# Designing a minibinder against acyl carrier protein

The target is a bacterial acyl carrier protein.

Target sequence: MEIEPKIRAYIAENLLFSDDGFTYSDEASFLQEGIVDSIGVMELVNFIEREFGLAVQDHELIPDNLDSVAQIAAYVRRKKAA

Starting binder sequence: NRYAALVSFFARHAKRVVDDEEAKEEIEEIAEEAIEEIEEAIEAEGEDEEIELVEILEISFDKIMAVARRALNQ

Co-folded model of the target and the binder:
């Protein structure tokens, strides 16, 4: 399953509006790099739920799960494995 | 509530990146006040609830990140 490419494409197109795609490392912090703001994080969570068929619980909304491409991918894999 | 969870998300991130204990306390106070405002807006059940919740979230995010930025420049 191609999780990281879907996340990269979404961010590049919907949050960065970048013609060059997603140029950051998969480990780069979204908040530290300024890739997302408050609304951007909310939209990203909505995308994750729709794209991967998941329910993100409020207690799972933590930076360890959601603040980089790599963290989201690991989170999605854990949720799907359960 | 999702909005309260997002305030906590931003506060947790900001507290991790600063070393200054006064800055961490200031971030926590901003988050606590925002969460109370969110809870009050939900209890009020006003017609403009979602707009109000988004505004609280945006203001708290801006305040939290401003504190973190100031602390990192010290």
């Amino acid at each position: 399953m191609e999780i990281e490419p879907k996340i990269r494409a979404y961010i590049a197109e919907n949050l960065l509006f970048s013609d060059d795609g997603f140029t950051y490392s998969d480990e780069a912090s979204f908040l530290q790099e300024g890739i997302v703001d408050s609304i951007g994080v909310m939209e990203l969570v909505n995308f994750i739920e729709r794209e991967f068929g998941l329910a993100v619980q409020d207690h799972e909304l933590i930076p360890d799960n959601l603040d980089s491409v790599a963290q989201i991918a690991a989170y999605v894999r854990r949720k799907k494995a359960a | 509530n999702r909005y309260a969870a997002l305030v906590s998300f931003f506060a947790r991130h900001a507290k991790r990146v600063v070393d200054d204990e006064e800055a961490k306390e200031e971030i926590e106070e901003i988050a606590e006040e925002a969460i109370e405002e969110i809870e009050e807006a939900i209890e009020a059940e006003g017609e403009d609830e979602e707009i109000e919740l988004v505004e609280i979230l945006e203001i708290s995010f801006d305040k939290i990140m401003a504190v973190a930025r100031r602390a990192l420049n010290q």

Nothing here rests on binding measurements: every structure and outcome is a prediction.

## The middle of helix 1 and its surroundings

Round 1 makes the binder substitution H13V, which comes out behind the starting design in the prediction. Binder His13 rests against target Leu31, whereas the valine variant cannot be placed reliably on the target, so its contacts offer no explanation. The starting design remains the incumbent, the best design so far.

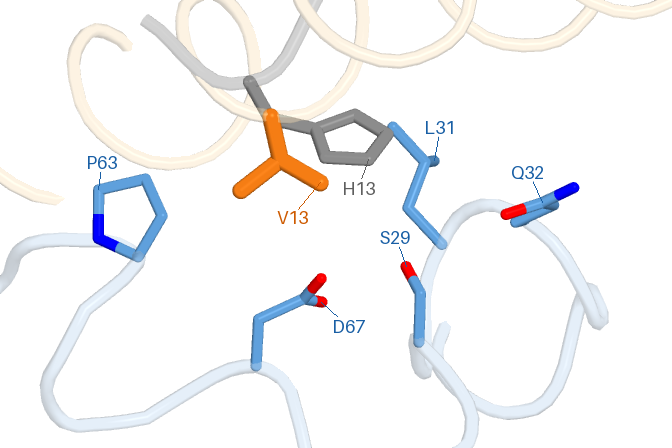
H13V near target Leu31 and Gln32, with the old side chain in gray, the new one in orange and target residues in blue. Only one of the repeated predictions is pictured each time, with dashes for its possible hydrogen bonds; a bond that most other predictions lack is treated as absent in the text.

Round 2, R12Q+A68R, is predicted to be strongly advantageous, and both substitutions are carried forward. Binder Arg12 lies against target Ile62 and Pro63, while Gln12 keeps only Pro63. On binder helix 3, Ala68 has no lasting target contact, but Arg68 reaches the backbone of target Leu31 and makes a hydrogen bond. A long hydrogen-bond donor plausibly suits this spot, although neither substitution is tested alone.

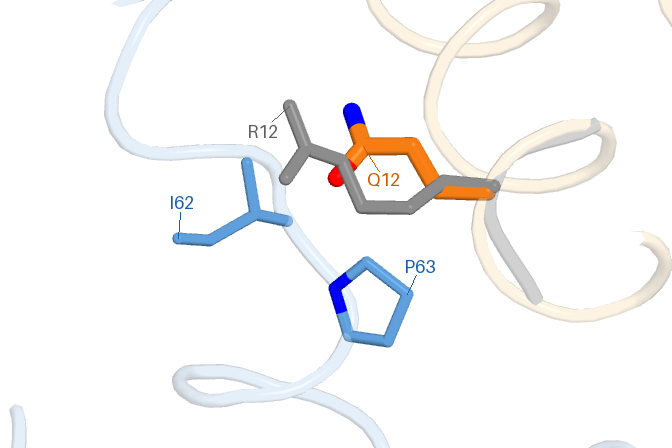
R12Q beside target Ile62 and Pro63.

In round 3, Q12A is predicted to be neutral. Alanine touches target Pro63 just as glutamine does, suggesting that the amide adds little here. The incumbent keeps Gln12.

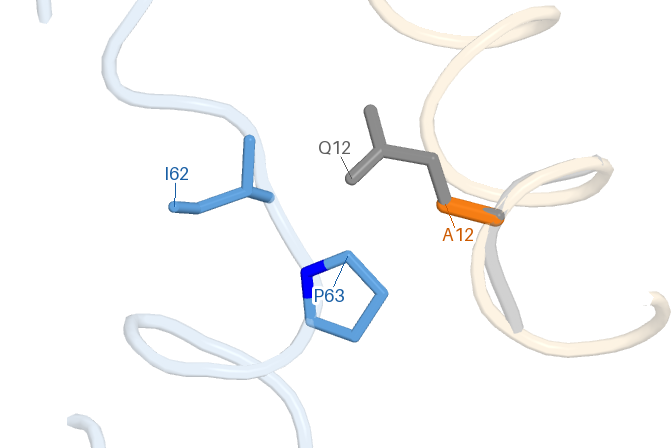
Q12A beside target Ile62 and Pro63.

Round 4 tries F9M, and predicted affinity is higher. Binder Phe9 sits in a hydrophobic patch formed by target Leu31, Val41, Leu61, Ile62, Pro63 and Leu66. Met9 retains these partners except Leu31, which binder Phe61 now touches. A flexible nonpolar chain may fit the patch more comfortably than a rigid ring. Met9 joins the incumbent.

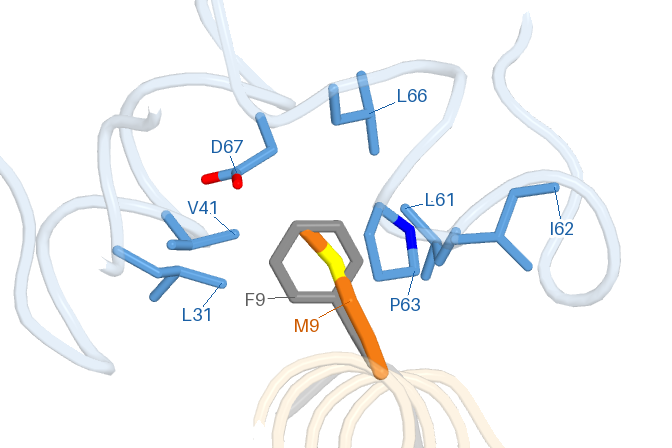
F9M among target Leu31, Val41, Leu61, Ile62, Pro63 and Leu66.

## Along helix 1 and across to helix 3

Round 5, N1H+F10V, comes out far behind in the prediction. At the binder's N terminus, asparagine and histidine both merely graze target Asp58. On helix 1, however, binder Phe10 covers target Leu31, Ser38 and Val41, whereas Val10 only brushes Leu31. Binder Arg2 also loses its salt bridge to target Asp58. Lost aromatic packing is a likely cause, though the pair cannot establish that. Neither substitution is kept.

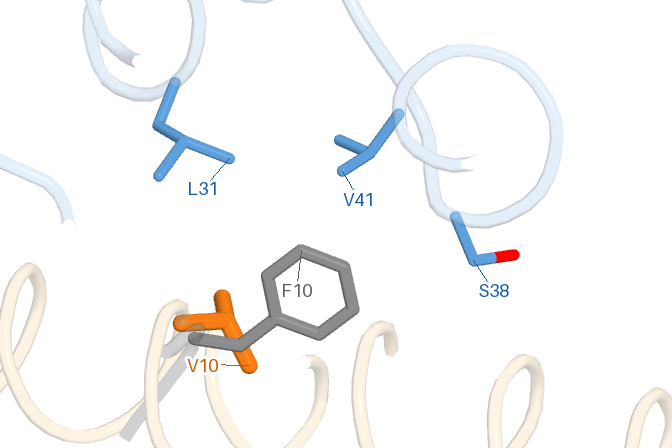
F10V facing target Leu31, Ser38 and Val41.

With V17A in round 6, predicted affinity is essentially unchanged. Neither side chain at this helix 1 position holds a steady contact with the target, which probably explains the indifference. Val17 stays in the binder.

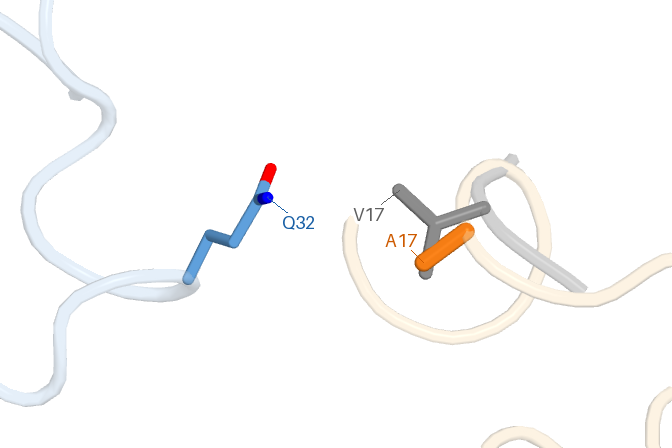
V17A near target Gln32.

Round 7 combines R2Y+E58Q and is predicted to be severely damaging, so the incumbent stands. Binder Arg2 forms salt bridges with target Glu49 and Asp58, hydrogen-bonds to the backbone of Val56 and leans on Leu61. Binder Glu58, on helix 3, lies against target Ile39. The variant has no trustworthy bound arrangement to inspect. Tyrosine cannot supply a positive charge to that acidic corner of the target, a reasonable explanation, but E58Q may contribute.

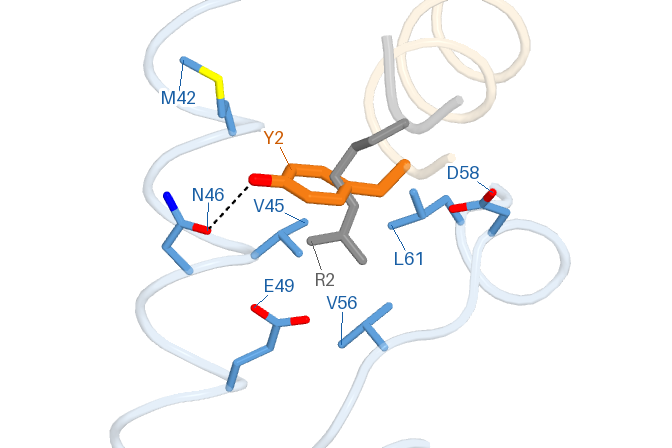
R2Y near target Glu49, Val56, Asp58 and Leu61.

## Around target Leu31

In round 8, F10D+M65Y gives much lower predicted affinity and is discarded. Binder Asp10 gives up the ring's packing against target Leu31, Ser38 and Val41, keeping only a glancing touch on Leu31. On helix 3, binder Met65 grazes target Leu31, while Tyr65 has no stable contact. Binder Phe61 loses that leucine too. A short, charged side chain is presumably a poor replacement for phenylalanine on this largely nonpolar surface, although the tyrosine's share is unknown.

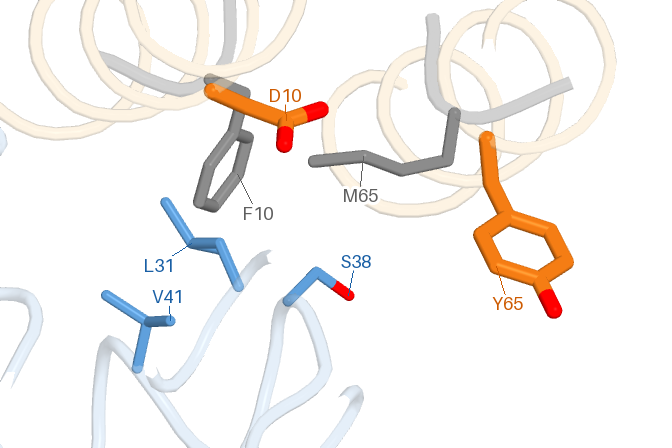
F10D+M65Y with target Leu31, Ser38 and Val41.

Round 9, H13V+E58Q, is predicted to be strongly deleterious. In the incumbent, His13 touches target Leu31 and Gln32. Val13 keeps both, adds Pro63 and makes a backbone hydrogen bond to Gln32. Binder Gln58 still meets target Ile39, and binder Arg16 and Val17 gain contacts with target Pro63 and Gln32, respectively. Binder Arg68, however, trades its hydrogen bond to the target Leu31 backbone for one to Gln32. That exchange may matter, but the contacts do not readily explain so large a drop. The incumbent is unchanged.

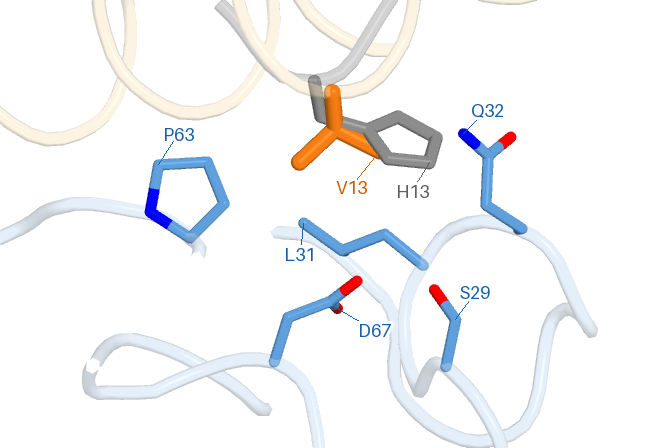
H13V beside target Leu31, Gln32 and Pro63.

Round 10 pairs H13Y+M65Y, which falls far behind in the prediction and is dropped. Binder Tyr13 preserves the histidine's contacts and adds a hydrogen bond to the backbone of target Gln32. Binder Tyr65 only skims target Leu31, Gln32 and Gly34. Meanwhile, target Leu31 loses both its packing with binder Phe61 and its backbone hydrogen bond from binder Arg68. The bulkier rings may disturb their neighbours by more than the new bond repays.

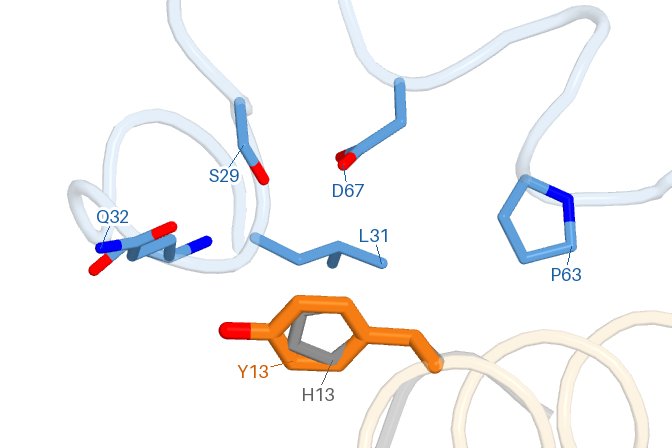
H13Y beside target Leu31 and Gln32.

## The target surface from Asp58 to Asp67

For A5Y+M9W, in round 11, predicted affinity is far lower. Binder Ala5 sits against target Asp58 and Leu61, while Tyr5 exchanges Leu61 for His59. Binder Trp9 keeps the methionine's partners and adds target Leu31 and Asp67. Elsewhere, binder Leu6, Phe10 and Gln12 lose target Met42, Val41 and Pro63, respectively. One reading is that the large rings prop helix 1 away from the surface. The incumbent retains Ala5 and Met9.

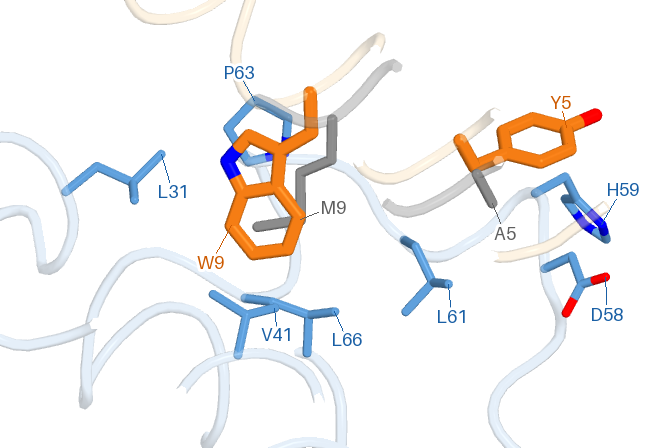
A5Y+M9W among target Leu31, Val41, Asp58, His59 and Leu61.

Round 12, R16K+E58D, is predicted to be tolerated, with no clear gain or loss. Binder Arg16 forms a salt bridge with target Asp64, which Lys16 scarcely reaches. Binder Asp58 replaces the glutamate's packing against target Ile39 with a hydrogen bond to target Ser38. Each charge-preserving change may be minor, or the two may cancel. Neither is adopted.

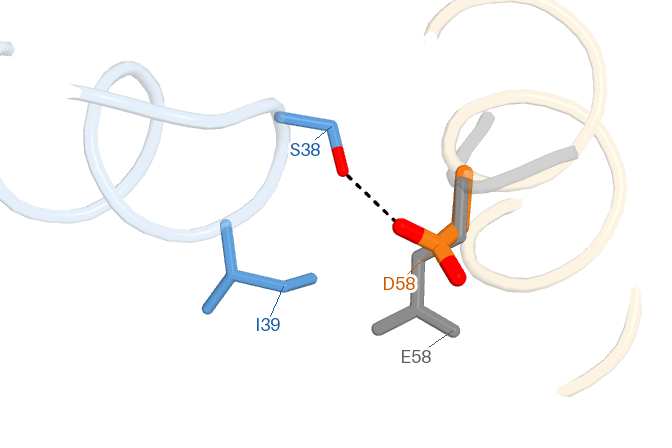
E58D next to target Ser38 and Ile39.

Round 13 tests H13E, which is predicted to be deleterious. Binder Glu13 touches target Leu31 and Pro63 instead of Leu31 and Gln32, and brings its negative charge close to target Asp67. The hydrogen bond from binder Arg68 to the target Leu31 backbone also disappears, as in rounds 9 and 10. Repulsion probably contributes, and the recurring loss suggests that histidine helps accommodate that bond. The binder keeps His13.

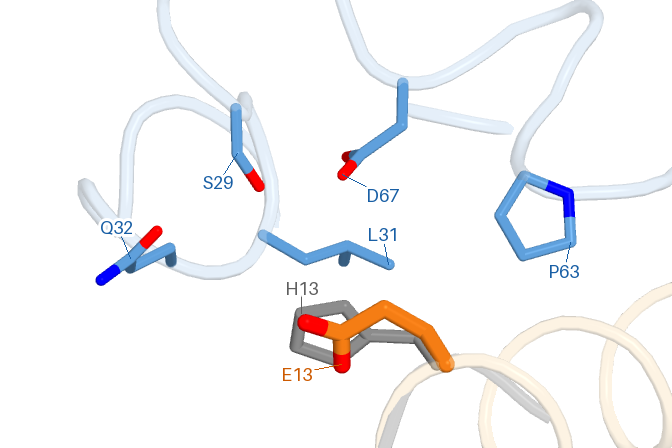
H13E near target Leu31, Gln32, Pro63 and Asp67.

## Around target Ser38

In round 14, E58F comes out behind in the prediction and is set aside. Binder Glu58 rests on target Ile39, but Phe58 leaves that residue and only brushes Ser38. A hydrophobic neighbour does not guarantee that a ring will fit, and here its geometry seems unsuitable.

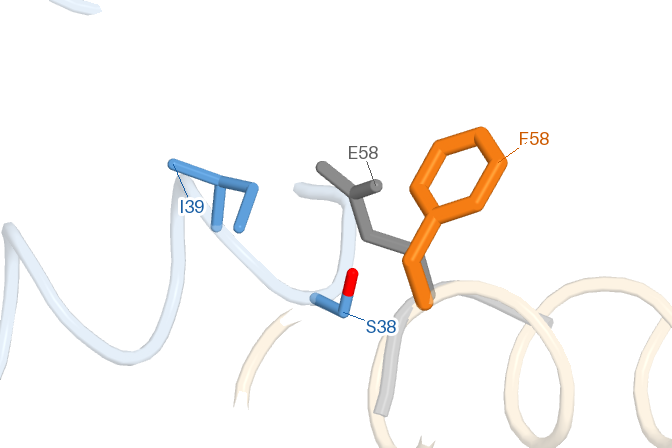
E58F next to target Ser38 and Ile39.

Round 15 brings R16Q+F61H, and predicted affinity is much lower. Uncharged Gln16 in the binder forfeits the salt bridge to target Asp64 and just grazes Pro63. Binder Phe61 spans target Leu31, Asp37 and Ser38, whereas the smaller, more polar His61 holds only Ser38. Binder Val54 gains a contact with target Ile39. Either loss could account for the result, and the incumbent stands.

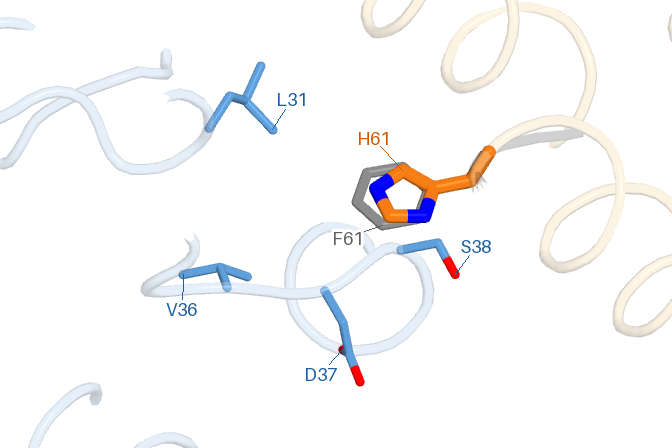
F61H near target Leu31, Asp37 and Ser38.

Round 16 makes F10V alone, and it is predicted to be damaging. The packing of binder Phe10 against target Leu31, Ser38 and Val41 vanishes, with valine apparently too short to maintain any contact. This isolates a cost that round 5 could only suggest. Phe10 is retained.

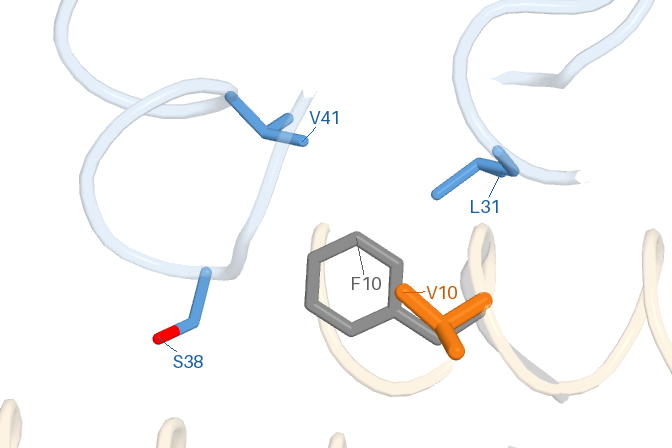
F10V with target Leu31, Ser38 and Val41.

Round 17, N1S+L57Y, is predicted to be beneficial and becomes the incumbent. Binder Ser1, like asparagine, hardly meets target Asp58. On helix 3, binder Tyr57 preserves the leucine's packing against target Ser38 and Met42 and adds a hydrogen bond to the Ser38 backbone. Binder Arg2 gains target Met42, and binder Leu6 gains target Val41. The improvement comes despite Arg2 losing its salt bridge to target Asp58 and binder Phe61 losing target Leu31. Tyrosine's combination of ring and hydroxyl is the likelier source, though it is not isolated.

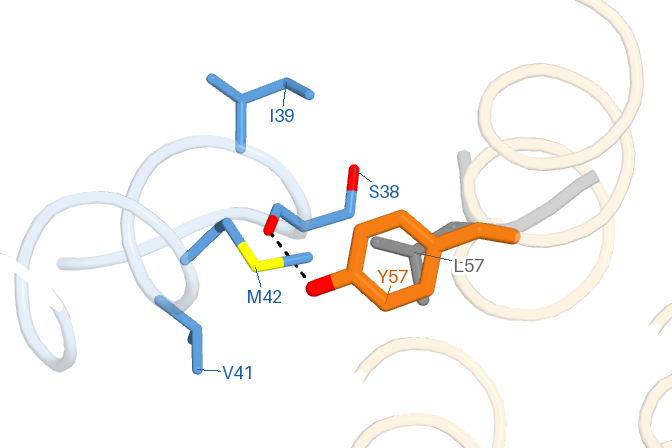
L57Y beside target Ser38, Ile39, Val41 and Met42.

## The interface as a whole

The best design carries N1S+F9M+R12Q+L57Y+A68R and comes out far ahead of the start in the prediction, with a confidently modelled interface.

Its sequence: SRYAALVSMFAQHAKRVVDDEEAKEEIEEIAEEAIEEIEEAIEAEGEDEEIELVEIYEISFDKIMAVRRRALNQ

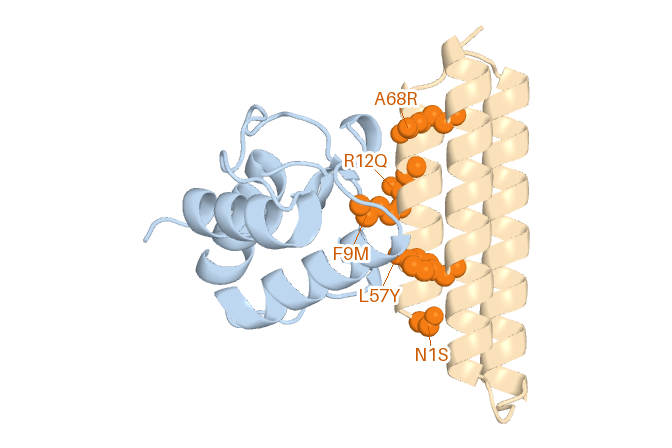
The whole final complex, with the target in pale blue, the binder in pale orange and side chains that differ from the start as orange spheres.

The predictions favor a nonpolar face on binder helix 1, laid across target Leu31, Val41, Met42, Leu61 and their neighbours. Flexible Met9 and aromatic Phe10 have the most direct support, alongside His13, while Tyr3, Ala5 and Leu6 complete the packing. At either end, binder Arg2 and Arg16 offer positive charges to target Glu49 and Asp64. Binder positions 12 and 17 tolerate alanine.

On binder helix 3, the favored designs place Phe61 over target Asp37 and Ser38, and use Tyr57 and Arg68 to hydrogen-bond to the target backbone, although this evidence comes from paired substitutions. In the binder, the predictions argue against shrinking position 10, putting valine or an acid at 13, and placing phenylalanine at 58. More tentatively, they also disfavor removing the charge at 2, enlarging 5 and 9 together, and introducing tyrosine at 65.